Client: My target is a copper(I)-binding protein from Limibacillus halophilus: MRPMFSFFAAVLLLAATQAMASDLSTNNAWSRVTMGAGHTGAVFLEITNQSQEPRRLVSAETSLAERAEVHSNEMVDGVMKMRRMEEIEIPAGETVTLEPGGLHVMLFGLTQALKEGEHFDVKLMFDDGAEVTATVMVMPIGHMGGAMDGHMGNHSGSSHTTN

The starting design is a 64-residue minibinder: EPPKLVEVDGHKFKVQLIEDRKKYVVFRIITEKGNILDVQLPNEAKKLSAMDIVTYYYSILLKQ

Backbone model:
């Protein structure tokens, strides 16, 4: 009789390889219209970590910018302060929102204007080597976030009348 | 309106809404060296914070 132990060990190793798939995701990625080449953009989105470990966003890139950085805004003694962040932690099972007045991705040295109704990709890179691509929708200058259903279709300037 | 102070990576800027018209607004951005950049935007831009305005023009402001 051949020992059953060696065959059983090989089966267990194959089963262990399936635990790591697709546990980072993004949602509601947007940016505002910008002026042309050489200008700065900002990207806002939601990042969800469905894994059991904290994950850390450490860098970003897009073909539309020379460089991208993660930044934080904070109000300190009545002064809004922005600083570069080395990383953003996404706790296990949580969603972190990058939004105006808080965390965001800065795009430096845009290669072209970001135009309303267009979209572009931003690749997000994590400390464990994971990469997630977000499709960023370019929104009107007055956009502050929220649902994008009305902006993905024929969006007219209903916000023009806010005074 | 009094100018609002913002700081980006240690650089201070003052931002002031100086015109508020039906079709457009004008923001004045003042650098630490006292240089002034006046920018005209669609009226909807008055929803933007002072930091949003500085972010929007950051690359130009670095050259001041």
């Amino acid at each position: 009789m051949r020992p059953m132990f060696s065959f059983f060990a090989a089966v267990l190793l194959l089963a262990a390889t399936q635990a790591m798939a697709s546990d980072l995701s993004t949602n509601n990625a947007w940016s505002r219209v910008t002026m042309g080449a050489g200008h700065t953009g900002a990207v806002f989105l939601e990042i969800t970590n469905q894994s059991q470990e904290p994950r850390r966003l450490v860098s970003a890139e897009t073909s539309l910018a020379e460089r991208a950085e993660v930044h934080s805004n904070e109000m300190v003694d009545g002064v809004m302060k922005m600083r570069r962040m080395e990383e953003i932690e996404i706790p296990a099972g949580e969603t972190v929102t990058l939004e105006p007045g808080g965390l965001h991705v800065m795009l430096f040295g845009l290669t072209q204007a970001l135009k309303e109704g267009e979209h572009f990709d931003v690749k997000l890179m994590f400390d464990d080597g994971a990469e997630v691509t977000a499709t960023v929708m370019v929104m009107p200058i007055g956009h502050m976030g929220g649902a994008m259903d009305g902006h993905m279709g024929n969006h007219s300037g209903s916000s023009h009348t806010t005074n | 309106e009094p100018p609002k102070l913002v700081e980006v990576d240690g650089h201070k800027f003052k931002v002031q809404l100086i015109e508020d018209r039906k079709k457009y607004v004008v923001f004045r951005i003042i650098t630490e060296k006292g240089n002034i950049l006046d920018v005209q935007l669609p009226n909807e831009a008055k929803k933007l914070s002072a930091m949003d305005i500085v972010t929007y023009y950051y690359s130009i402001l670095l050259k001041q």

How does it sit?

Consultant: Every structure and binding outcome here comes from prediction, not measurement. The binder's first strand pairs with the target's backbone at M80 and M82. Binder P42, A45 and L48 gather around target I141, and binder D52 forms a salt bridge with target R32. Along the binder's second helix, M51, T55 and Y58 cover a hydrophobic surface that includes target M82, M106 and F108, while binder Y56, Y57 and I60 meet the target loop spanning V33 to H39.

Client: What does I60E do, near the end of the second helix?

Consultant: Predicted affinity stays about the same. Isoleucine rests against target H39, whereas glutamate finds no lasting partner, so that contact seems dispensable. The starting design remains the parent sequence.

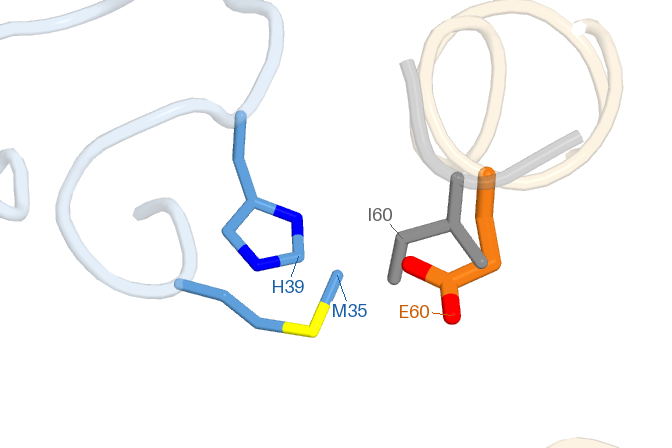
I60E, with the old side chain gray, the new one orange, and target M35 and H39 blue. Each close-up shows one of several predicted models, with close polar atoms joined by dashes; the text follows the consensus of the predictions, so the two can differ.

Client: And L48H, in the loop between the helices?

Consultant: Computed binding goes down sharply. Leucine lies against target R32 and I141, and the more polar histidine may suit that spot poorly. The variant cannot be placed reliably, so its contacts offer no explanation.

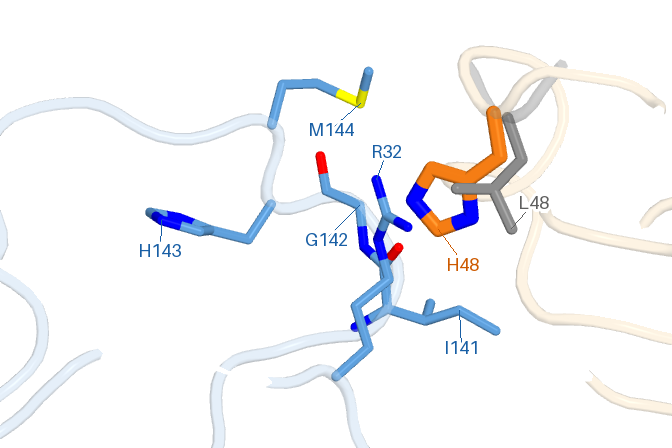
L48H laid onto the parent's pose, near target R32, I141 and G142.

Client: What about A45K, in the first helix?

Consultant: Predicted affinity falls. Alanine sits against target I141, but with lysine the binder docks differently, and the new side chain forms a salt bridge with target E69 and touches F108. Lysine probably cannot fit the original arrangement, and its new partners do not appear to compensate.

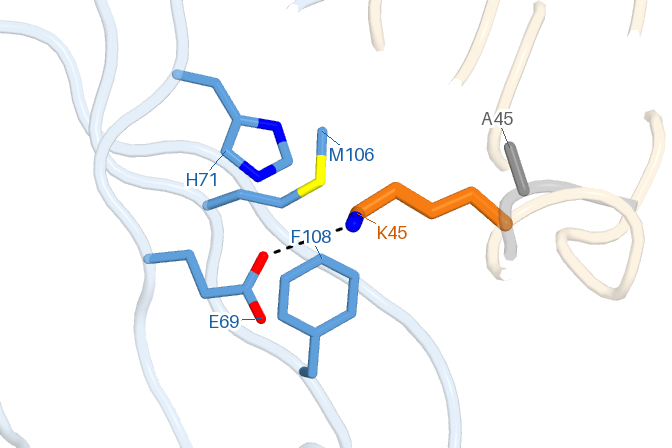
A45K with the old binder laid onto the new pose, near target E69, H71, M106 and F108.

Client: How does I60V fare?

Consultant: Computed binding holds level. The shorter valine gives up target H39 and only grazes G38, again suggesting that isoleucine's reach adds little.

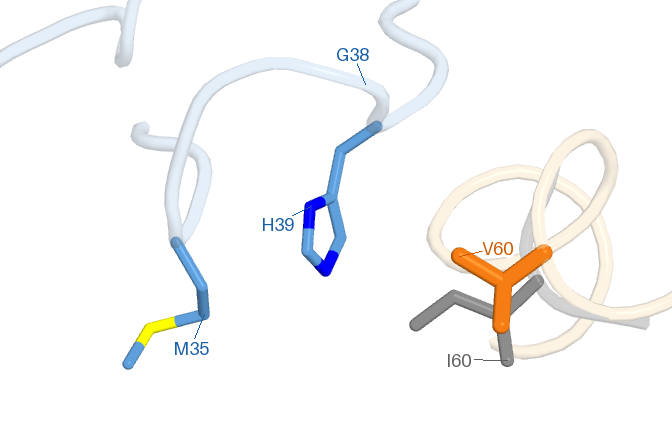
I60V beside target M35, G38 and H39.

Client: What happens with K22H, in a binder loop?

Consultant: There is no real change in predicted affinity. Neither lysine nor histidine keeps in contact with the target, which likely explains the indifference.

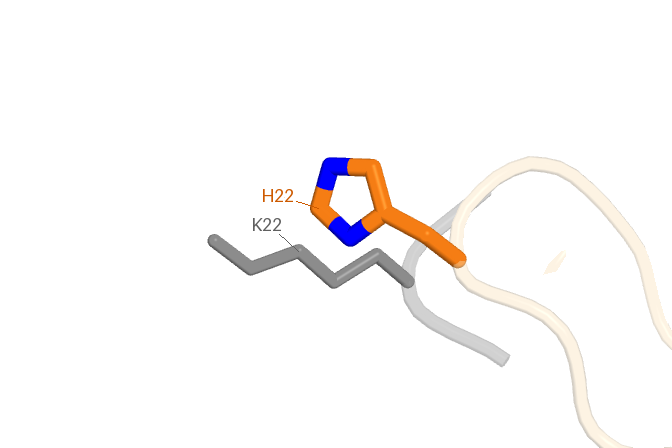
K22H, with no target residue near enough to draw.

Client: And K47Q, in the first helix?

Consultant: Computed binding is essentially unchanged. Both side chains merely brush target G142 and M144, so the charge seems unnecessary. Binder Y57 also loses contact with target M35, without an evident net cost.

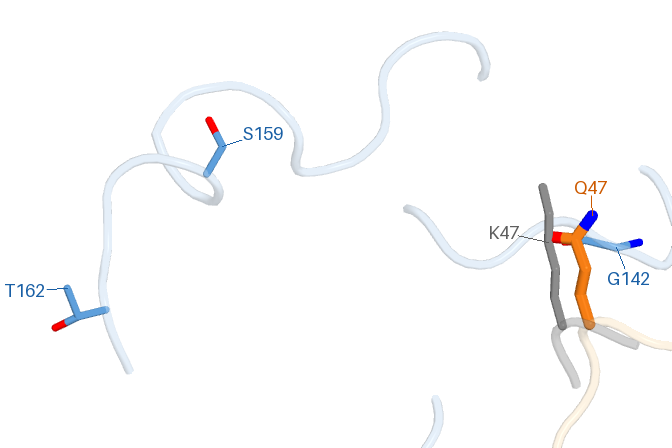
K47Q near target G142, S159 and T162.

Client: What does L5E do in the first strand?

Consultant: It leaves predicted affinity where it was. Leucine leans on target V79, while glutamate only skims V79 and M80. This strand may depend more on backbone pairing than on that side chain.

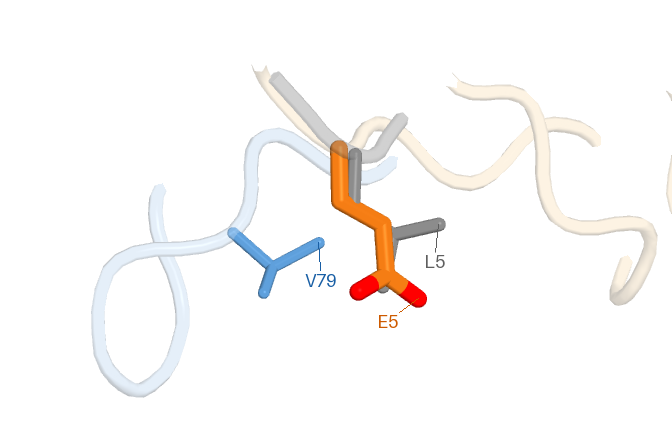
L5E beside target V79.

Client: How about S59Y, in the second helix?

Consultant: Computed binding goes down. Serine hydrogen-bonds with target T40. Tyrosine instead reaches target G38 and G109 and hydrogen-bonds to E66. A small polar residue plausibly lets this end of the helix settle better than a bulky ring does.

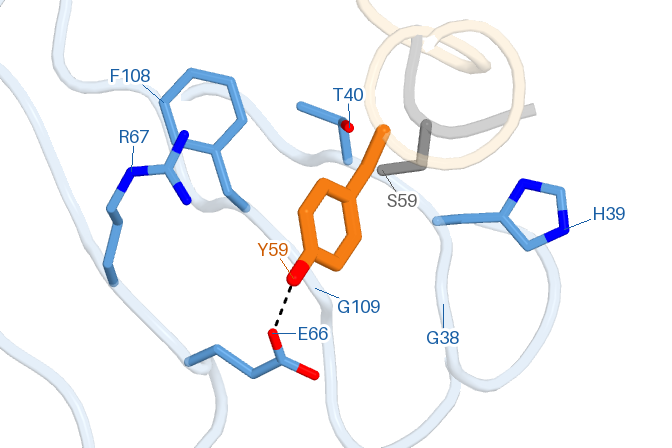
S59Y among target G38, T40, E66 and G109.

Client: And I60S?

Consultant: Predicted affinity hardly moves. Serine keeps just a glancing contact with target H39. Charged, hydrophobic and polar replacements all prove neutral here, and the parent sequence is still the starting design.

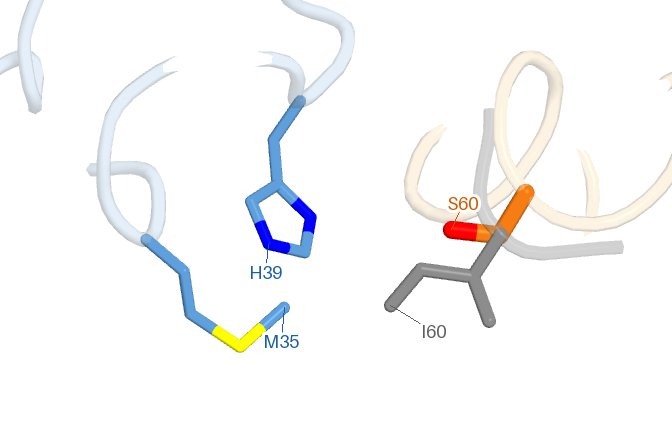
I60S near target M35 and H39.

Client: What comes of P42K, in the fourth strand?

Consultant: Predicted affinity rises, and this variant becomes the parent sequence. Lysine touches target I141 less than proline does. Binder I60 gains target M35, but binder Y56 loses its packing and hydrogen bond with target V33, and binder S59 loses a hydrogen bond to target T40. These contacts do not explain the gain.

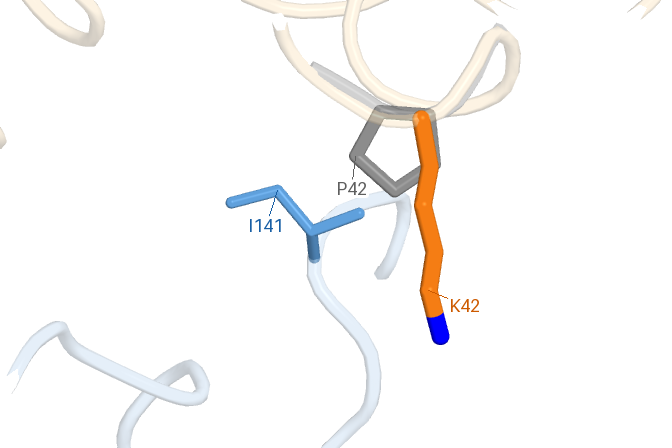
P42K beside target I141.

Client: On that background, what does D52E do in the second helix?

Consultant: Computed binding stays level, so aspartate is retained. Either acid forms the salt bridge with target R32, whose flexible side chain presumably accommodates the extra length.

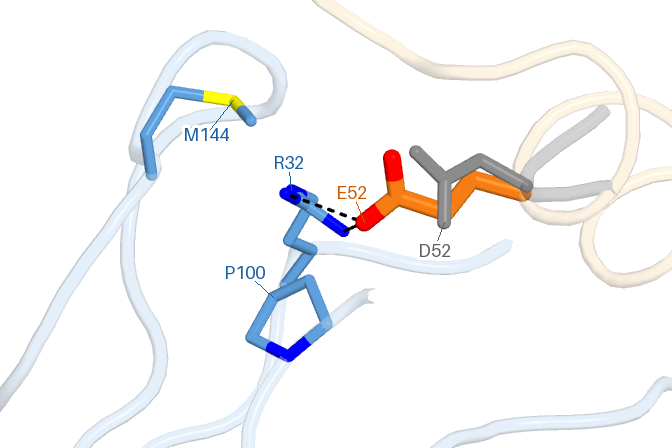
D52E with target R32, P100 and M144.

Client: What about A45S?

Consultant: Predicted affinity falls steeply. Alanine's close contact with target I141 becomes marginal with serine. The mutation adds only a hydroxyl, but shielding a polar group from water against a hydrocarbon can be costly. Together with A45K, it suggests that this position needs to be both small and nonpolar.

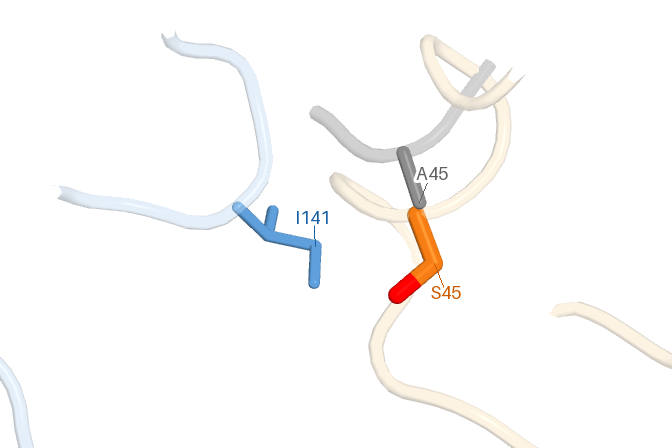
A45S next to target I141.

Client: And its neighbour, E44T?

Consultant: That makes little difference to computed binding. Glutamate and threonine both lie at the fringe of target I141 and G142, apparently contributing little in this pose.

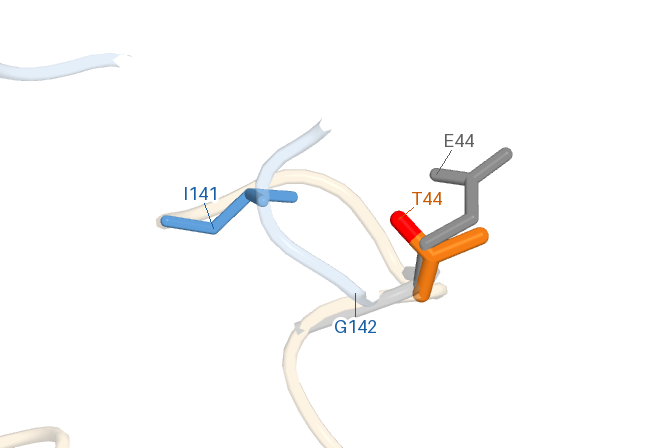
E44T near target I141 and G142.

Client: How does Y57F do, in the second helix?

Consultant: Computed binding goes up, and the mutation joins P42K in the parent sequence. Both rings rest on target M35, so no new partner accounts for it. Removing the hydroxyl may make the ring a better match for the nonpolar methionine.

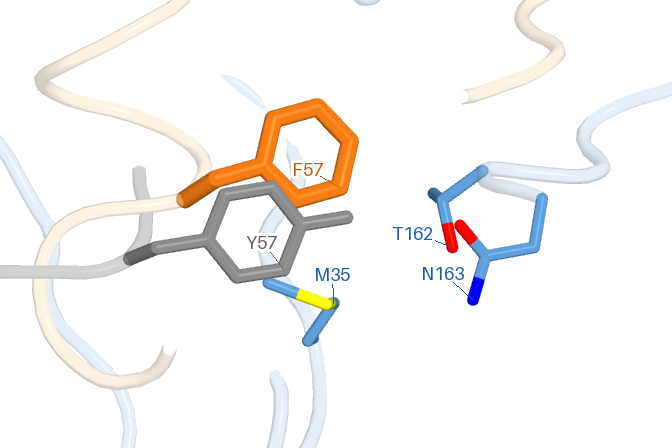
Y57F with target M35, T162 and N163.

Client: What happens with L48Y?

Consultant: Predicted affinity falls a long way. Tyrosine keeps leucine's partners, target R32 and I141, and adds packing and a hydrogen bond to the backbone of G142, but the binder shifts. Binder D9 gains backbone pairing with target M82, binder S59 switches its hydrogen bond from target H39 to T40, and binder Y56 leaves target M35. As with histidine, a rigid ring bearing a polar group seems a poor substitute for leucine, even when it makes extra contacts.

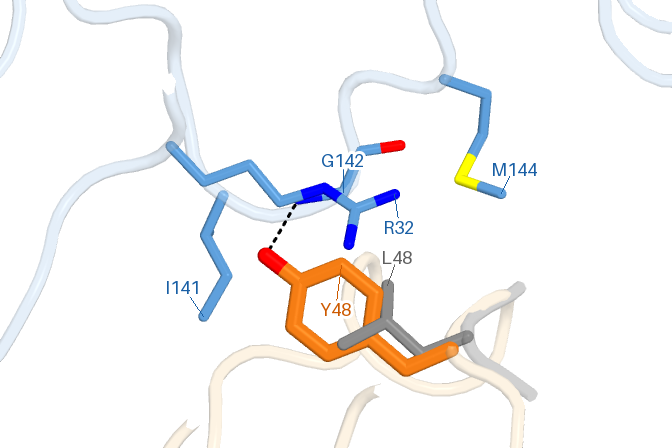
L48Y among target R32, I141, G142 and M144.

Client: And T55I, in the middle of the second helix?

Consultant: Predicted affinity rises, and the mutation is kept. Threonine contacts target M106. Isoleucine spans both M106 and M82, and its backbone hydrogen-bonds to target T40. The pose also adjusts, bringing binder E44 against target I141 and G142. A larger, wholly nonpolar side chain probably fills the space by the methionines better.

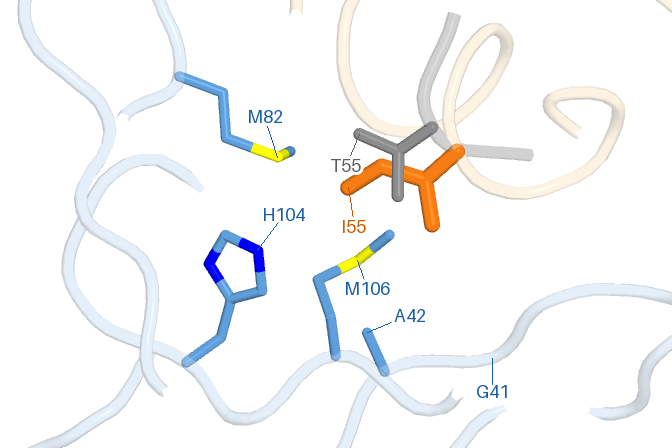
T55I with target A42, M82, H104 and M106.

Client: Which design comes out best overall?

Consultant: P42K+Y57F+T55I, which has a confidently modelled interface and predicted affinity far above the starting design's. Its sequence is: EPPKLVEVDGHKFKVQLIEDRKKYVVFRIITEKGNILDVQLKNEAKKLSAMDIVIYFYSILLKQ

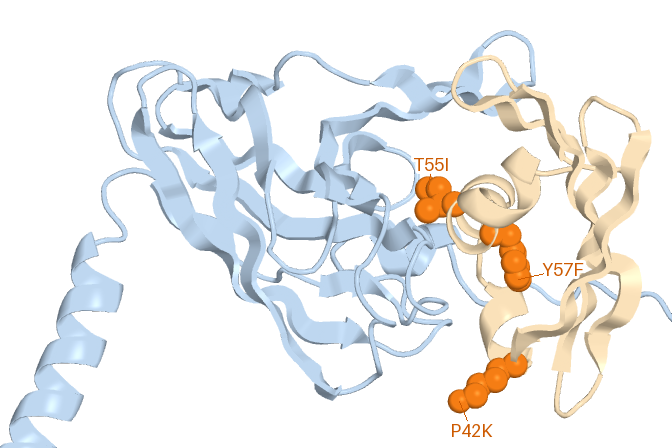
The final complex, with the target pale blue, the binder pale orange, and the side chains of P42K+Y57F+T55I as orange spheres.

Client: So what does this target want from a binder?

Consultant: The predictions favor closely fitted nonpolar side chains. Around target I141, that means a small alanine at binder position 45 and a leucine at 48. The target's methionines are well served by binder I55, against M82 and M106, and by binder F57, against M35. Lysine is favored over proline at binder position 42, for reasons that remain unclear.

The modelled interface also rests on an acid of either length at binder position 52 facing target R32, a small polar residue at binder position 59, and strand pairing with target M80 and M82. Binder M51, Y56 and Y58 supply further packing, though no variant tests them. Binder positions 5, 22, 44, 47 and 60 tolerate the replacements tried.

The predictions argue against polar or long side chains at binder position 45, polar rings at 48 and a bulky ring at 59. A new salt bridge or hydrogen bond seems a poor trade when it disturbs the fit around target I141.